The site on this bacterial DUF971 domain-containing protein posed a mixed chemical problem. It was built largely from strands, with charged, polar and nonpolar side chains close together, so an antibody had to cover hydrophobic surface while compensating polar groups for the water they lost. Nothing was measured: all structures and effects on binding were computed.

Target sequence: MLTTPEQRGTPAEIRKQGGAGMTIRWQDGHASTFGARYLRGRCPCAQCVSEVTGQRLVSEEHIAPDVGIESARTVGNYALHFSFSDGHTTGIYSFDYLRRTCPCPACSGDRPAADA

Starting antibody Fv: VH: QVQLVQSGAEVKKPGSSVKVSCKASGGDFINYEYGWVRQAPGQGLEWVGSVQIRYNFTNYARKFQGRVTITADKSSNIAYMELTSLRFEDTAVYYCARDLRRRRRKGSPDPYNALGVWGQGTTVTVSS VL: QSALTQPPSASGSPGQSVTISCTGTYNDIGRYNSVSWYQQHAGKVPKLMIFEVDKKLSGVPDRFSGSKSGNTASLTVSGLQAEDEADYYCSSADGPYFEDVFGGGTKLTVL

Binder residues carry the prefix H: (heavy chain) or L: (light chain), target residues have no prefix, and numbering is sequential along each chain. Each variant was made from and compared with the reference, the best design up to that point.

## Variant 1: H:F57D and L:R31S

H:F57D with L:R31S was predicted to diminish binding sharply. In the starting design, H:F57 of CDR-H2 lay against I14, K16, M22, A72, R73, T74 and L80, while L:R31 of CDR-L1 hydrogen-bonded to the T90 backbone. The variant could not be placed reliably. Putting a carboxylate into the largely nonpolar surroundings of the ring was a plausible cause, although neither replacement was tested alone.

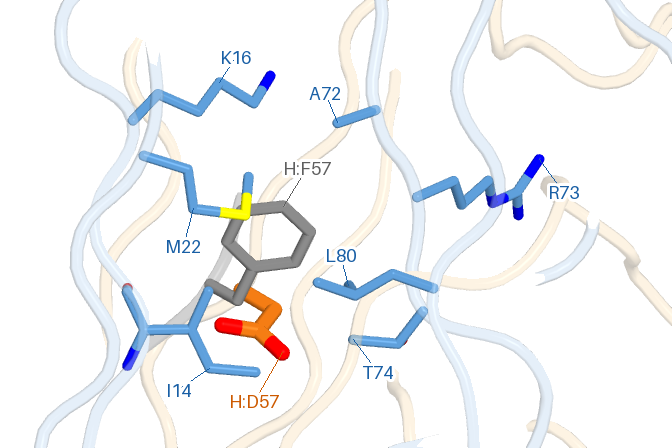
H:F57D laid onto the earlier pose near I14, M22, A72 and L80, with the old side chain gray, the new one orange and target residues blue. Throughout, dashed lines are the polar contacts of just the one model drawn; some don't hold up in repeat predictions, and the text doesn't count them.

## Variant 2: H:Y55I and L:R31Q

Combining H:Y55I and L:R31Q diminished predicted binding. H:Y55 of CDR-H2 had contacted P11, I14 and F95 and formed a main-chain hydrogen bond with I14, and L:R31 had engaged T90. The new pose was too uncertain for contacts to explain the loss.

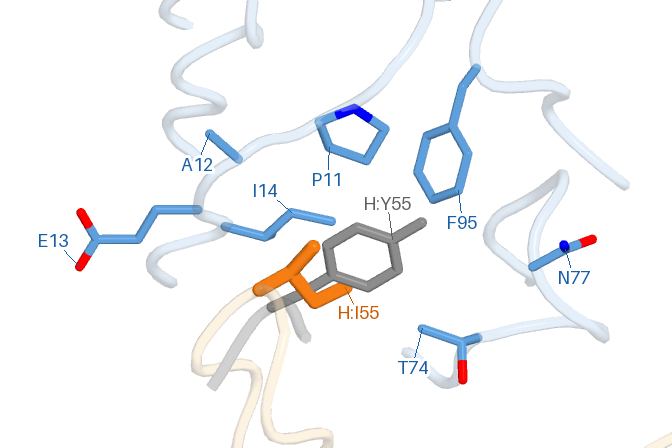
H:Y55I beside P11, I14 and F95.

## Variant 3: H:Y55Q and H:F57L

The pair H:Y55Q and H:F57L was predicted to diminish binding greatly. Both aromatic rings around I14 were removed, and no dependable pose emerged. Leucine kept position 57 nonpolar but may have covered the patch less well, an effect inseparable here from that of the glutamine.

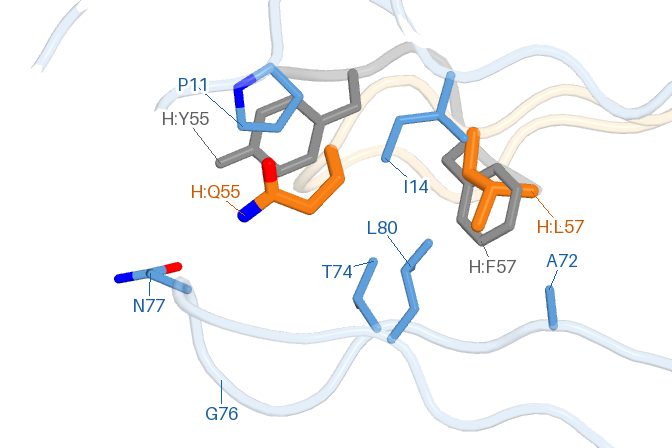
H:F57L and H:Y55Q with P11, I14, A72, T74 and L80.

## Variant 4: H:Y55V and L:G95L

H:Y55V with L:G95L was predicted to boost binding greatly, and this variant replaced the starting design as the reference. Valine kept the main-chain bond to I14 and, while giving up F95, lay along P11, A12, E13 and I14. In CDR-L3, L:L95 only grazed H81 and T89, as glycine had. Elsewhere, H:R102 reached G76, H:F57 left L80, and H:N59 lost its hydrogen bond to K16.

A compact, strand-favoring valine may have suited the backbone pairing. However, the similar isoleucine had accompanied a loss in variant 2, so the leucine may also have contributed, perhaps by restraining its loop.

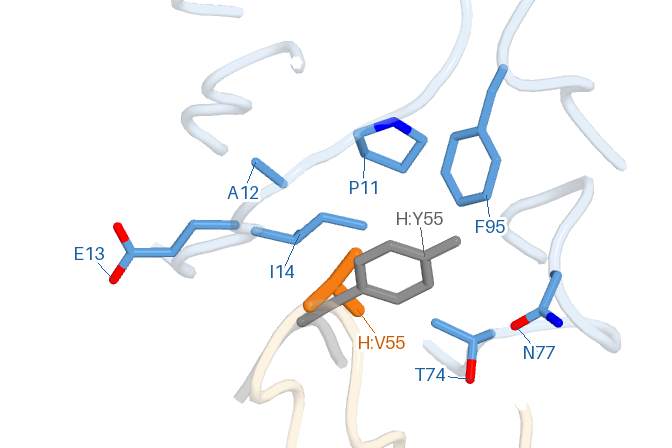
H:Y55V alongside P11, A12, E13, I14 and F95.

## Variant 5: H:N56H and L:F98D

With H:N56H and L:F98D, predicted binding diminished steeply. H:N56 of CDR-H2 had merely brushed I14, whereas L:F98 of CDR-L3 had covered S71, A72, R73, H81, F82 and S83, bonding to R73 through its backbone. The variant had no reliable pose. Burying a charge at this closely packed position may have been costly, even with R73 nearby.

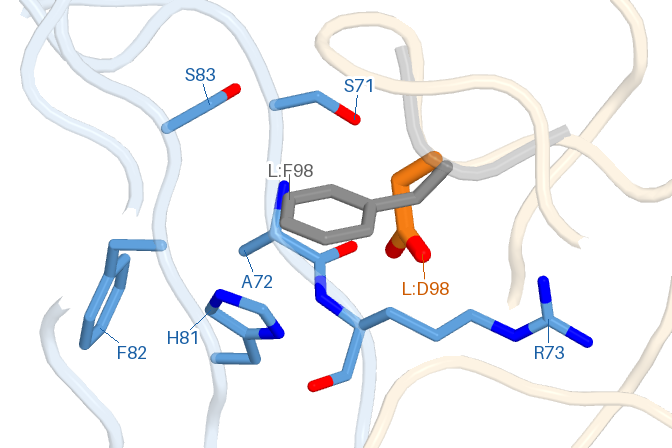
L:F98D laid onto the earlier pose near S71, R73, H81 and S83.

## Variant 6: H:Q52N and L:F98N

Together, H:Q52N and L:F98N were predicted to boost binding, and both were carried forward. In CDR-H2, H:N52 hydrogen-bonded to T74, where glutamine had bonded to N77 and the G76 backbone. L:N98 covered less surface than phenylalanine but formed hydrogen bonds with S71 and H81, suggesting that a neutral amide suited this polar patch.

Other shifts complicated attribution. H:R104 gained a bond to S94 and the L:P96 backbone one to S71, while the H:N31 backbone lost its bond to N77.

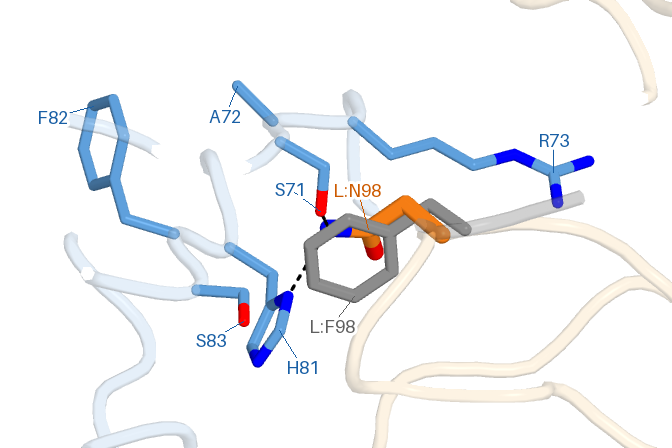
L:F98N facing S71, A72, R73 and H81.

## Variant 7: H:P109I and L:E99Q

H:P109I and L:E99Q left predicted binding about the same and were not retained. The isoleucine in CDR-H3 added V75 to the proline's contacts with Y78 and I92, while L:Q99 in CDR-L3 stayed at the fringe of R73. The H:N31 bond to N77 returned and the H:R104 bond to S94 disappeared, so small effects may have cancelled.

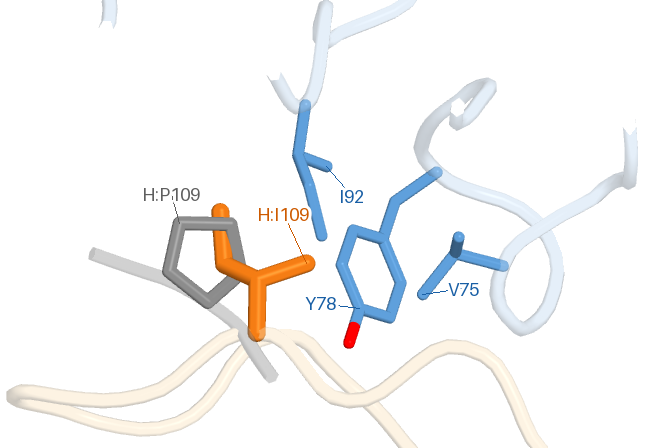
H:P109I next to V75, Y78 and I92.

## Variant 8: H:N31Y and H:R102S

Introducing H:N31Y and H:R102S was predicted to diminish binding severely. H:N31 of CDR-H1 had lightly touched N77, and H:R102 of CDR-H3 had rested on V75 and G76. Neither new residue held a stable contact, and H:R104 lost its bond to S94. These modest losses did not fully explain so large a drop.

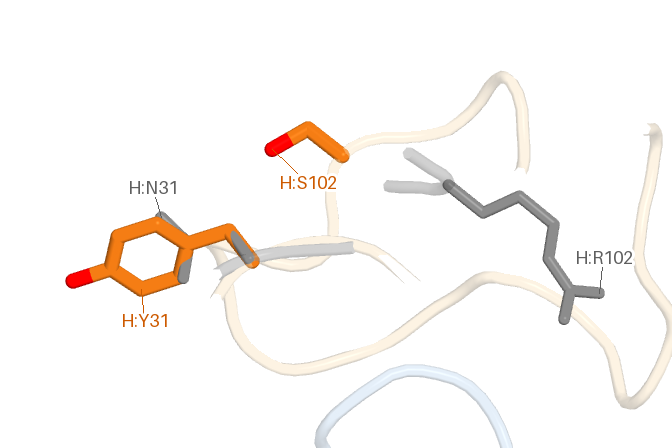
H:R102S and H:N31Y, with the old binder laid onto the new pose and no target residue close enough to draw.

## Variant 9: H:N56F and H:R104Y

H:N56F plus H:R104Y greatly diminished modelled binding and left the pose uncertain. H:N56 had been peripheral, but H:R104 of CDR-H3 had contacted Y78, hydrogen-bonded to S94 and formed a salt bridge with D96. Tyrosine could not supply that charge. Position 56 may also have tolerated rings poorly, consistent with variant 5.

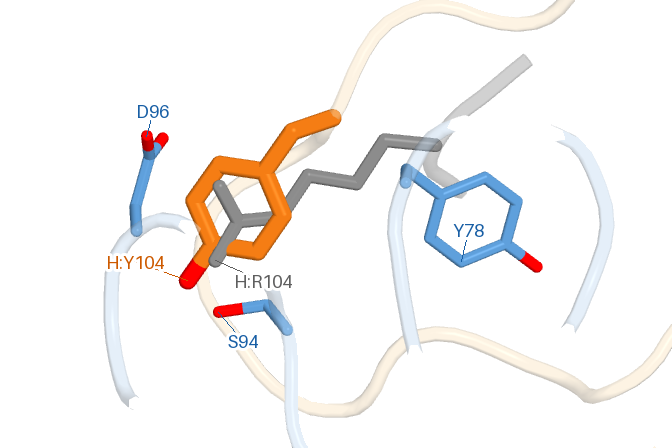
H:R104Y with Y78, S94 and D96.

## Variant 10: H:D110M and L:R31Q

The replacements H:D110M and L:R31Q were predicted to boost binding and entered the reference. The CDR-H3 aspartate had scarcely reached V75 and Y78, whereas methionine settled against H81, T90 and I92. L:Q31 largely withdrew from T90. H:N52 and the H:N31 backbone gained bonds to N77 and H:P111 met R73, although H:R104 lost S94.

Exchanging a poorly engaged charge for a flexible nonpolar chain was a plausible source of the gain. L:R31Q had now accompanied both a loss and a gain, leaving its role unresolved.

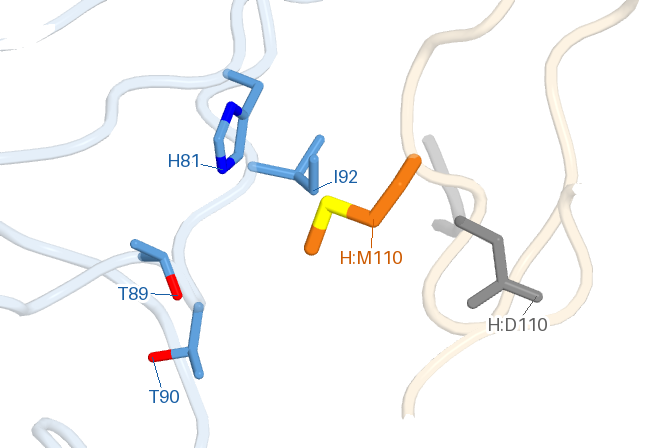
H:D110M beside H81, T89, T90 and I92.

## Variant 11: H:S50G and H:N52E

H:S50G and H:N52E, both in CDR-H2, were predicted to diminish binding strongly. Glutamate kept the hydrogen bond to T74 but not those to N77 and the G76 backbone, probably because a carboxylate cannot donate hydrogen bonds as an amide does. Glycine removed a marginal contact with R73 and may have loosened the loop. H:N59 also left R73, and H:R104 shifted from Y78 to N77.

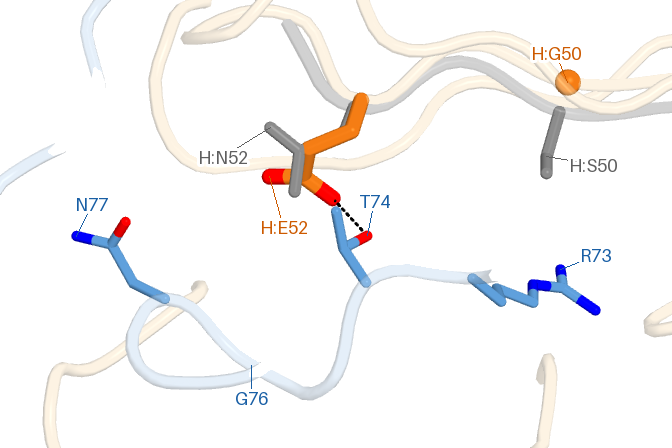
H:N52E and H:S50G near R73, T74, G76 and N77.

## Variant 12: H:R103Y and L:Y97R

After H:R103Y and L:Y97R, expected binding was much diminished. The new CDR-H3 tyrosine rested on N77, where arginine had only skimmed Y78. In CDR-L3, L:R97 gave up the tyrosine's packing against E70 and hardly reached S71. The salt bridge from H:E33 to R73 also broke, and H:M110 left H81 and T90, suggesting a disturbance beyond the replaced residues.

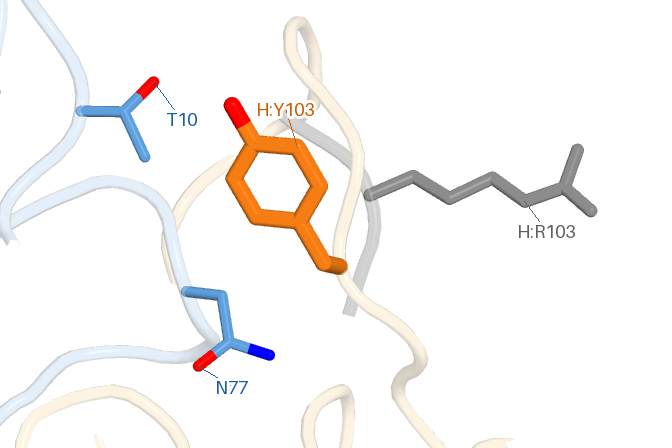
H:R103Y near T10 and N77, with the old binder laid onto the new pose.

## Variant 13: H:R54D and H:R104M

H:R54D with H:R104M was predicted to diminish binding by a wide margin. Position 54 in CDR-H2 made only glancing contacts around P11 and A12 before and after, while methionine lost the arginine's packing against Y78. Bonds from H:N31 to N77 and H:N52 to G76 vanished, though the H:G107 and H:S108 backbones gained bonds to Y78. The marked loss of positive charge may have mattered near the acidic E13 and D96.

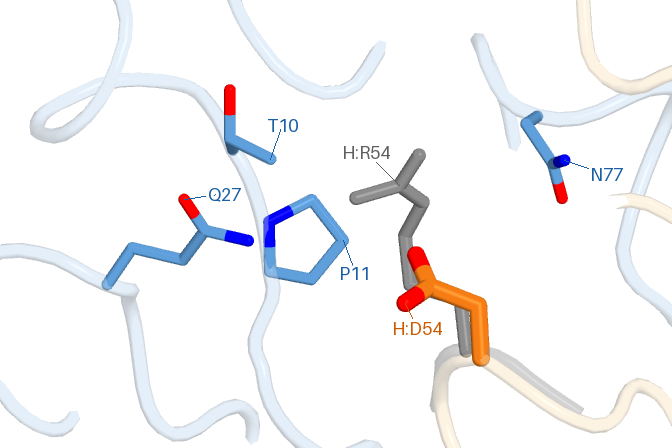
H:R54D with T10, P11, Q27 and N77.

## Variant 14: H:N59G and L:P96R

H:N59G and L:P96R made little difference to predicted binding, so the reference stood. Glycine in CDR-H2 gave up the asparagine's contacts with R73 and the A72 backbone, and H:M110 lost its packing. In possible compensation, the CDR-L3 backbone at L:R96 bonded to S83 as well as S71, perhaps using the amide hydrogen that proline lacks.

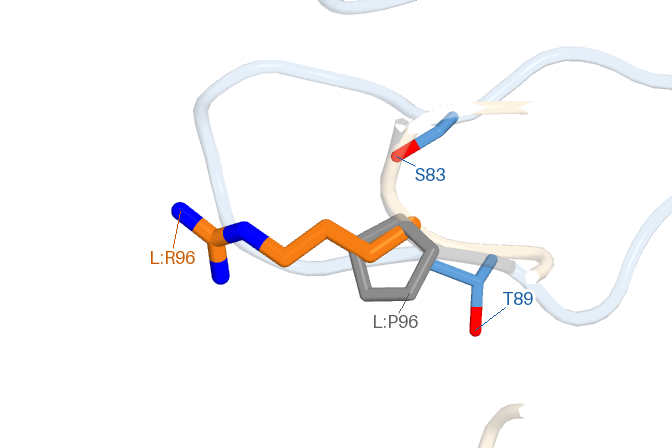
L:P96R beside S83 and T89.

## Variant 15: L:Y97T and L:N98H

With L:Y97T and L:N98H, modelled binding was essentially unchanged, and neither was kept. Threonine lost the packing against E70. Histidine preserved the hydrogen bonds to S71 and H81 and spread onto F82 and S83, which may have offset that loss.

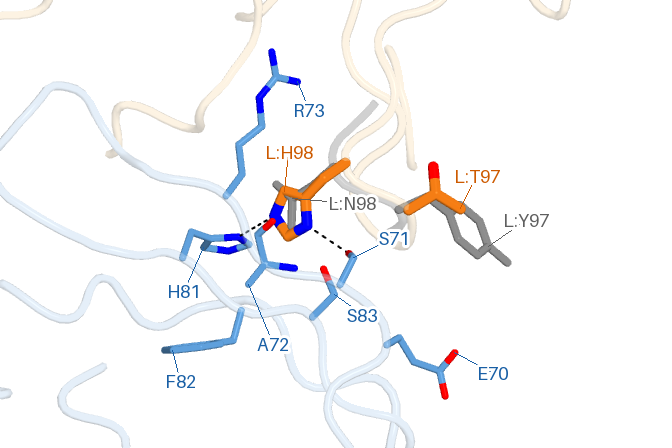
L:N98H and L:Y97T with E70, S71, R73, H81 and S83.

## Variant 16: H:P111L and L:P96R

Pairing H:P111L with L:P96R was predicted neither to boost nor to diminish binding appreciably, and the reference remained. Leucine in CDR-H3 kept V75 but traded R73 and H81 for I92. L:R96 again added a backbone bond to S83, possibly balanced by H:N52 losing its bonds to G76 and N77.

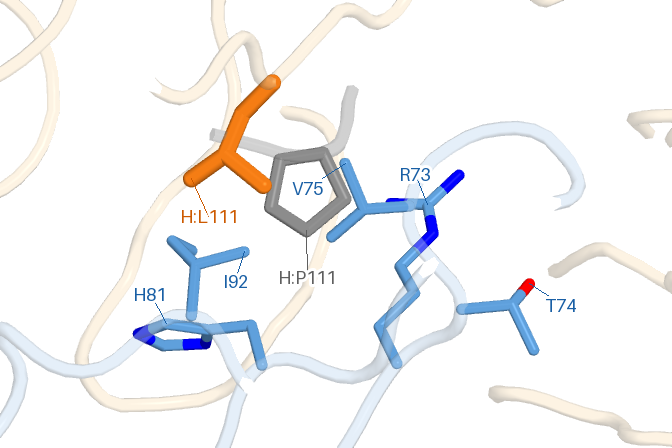
H:P111L among R73, V75, H81 and I92.

## Variant 17: H:R102S and L:P96Y

H:R102S and L:P96Y held predicted binding roughly level and were not adopted. Position 102 remained marginal near G76. L:Y96 hydrogen-bonded to E70, contacted T89 and added a backbone bond to S83, but H:M110 lost its packing. Tolerance of H:R102S here pointed toward H:N31Y as the liability in variant 8, although the reference had since changed.

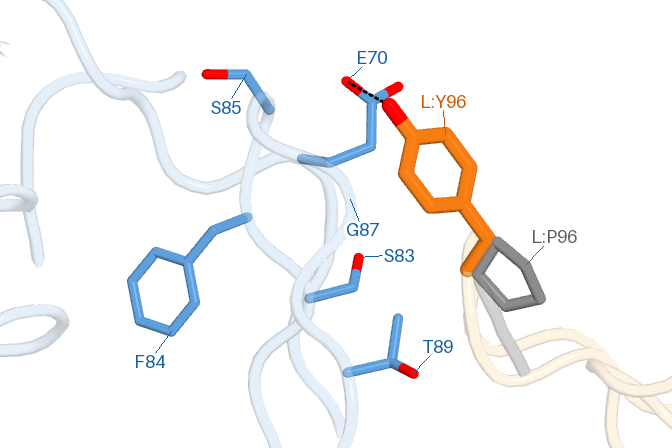
L:P96Y near E70, S83 and T89.

## Final design

Variant 10 was the best design overall, with predicted binding far above that of the start and a confidently modelled interface. It carried H:Q52N, H:Y55V, H:D110M, L:R31Q, L:G95L and L:F98N.

Final sequences: VH: QVQLVQSGAEVKKPGSSVKVSCKASGGDFINYEYGWVRQAPGQGLEWVGSVNIRVNFTNYARKFQGRVTITADKSSNIAYMELTSLRFEDTAVYYCARDLRRRRRKGSPMPYNALGVWGQGTTVTVSS VL: QSALTQPPSASGSPGQSVTISCTGTYNDIGQYNSVSWYQQHAGKVPKLMIFEVDKKLSGVPDRFSGSKSGNTASLTVSGLQAEDEADYYCSSADLPYNEDVFGGGTKLTVL

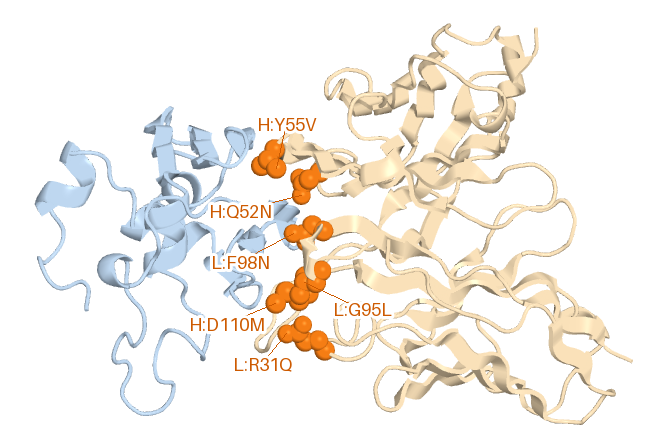
The final complex, with the target pale blue, the binder pale orange and side chains that differ from the start as orange spheres.

## What the predictions favored

Because replacements came in pairs, preferences at single positions remained inferences. In CDR-H2, the predictions favored phenylalanine at H:57 over I14 and M22, a compact valine at H:55 pairing with the I14 backbone, and a neutral amide at H:52 for T74, G76 and N77. They retained the acidic H:E33 and L:D100 as salt-bridge partners of R73. Nonpolar residues at H:110 and H:111 suited the surface around V75, H81 and I92, and asparagine or histidine at L:98 satisfied S71 and H81.

H:109, H:111 and L:96 accepted larger side chains without net benefit. The predictions favored keeping arginine at H:54 and H:104, and avoiding rings at H:31 and H:56, the combination of H:R103Y with L:Y97R, and carboxylates at H:52, H:57 and L:98.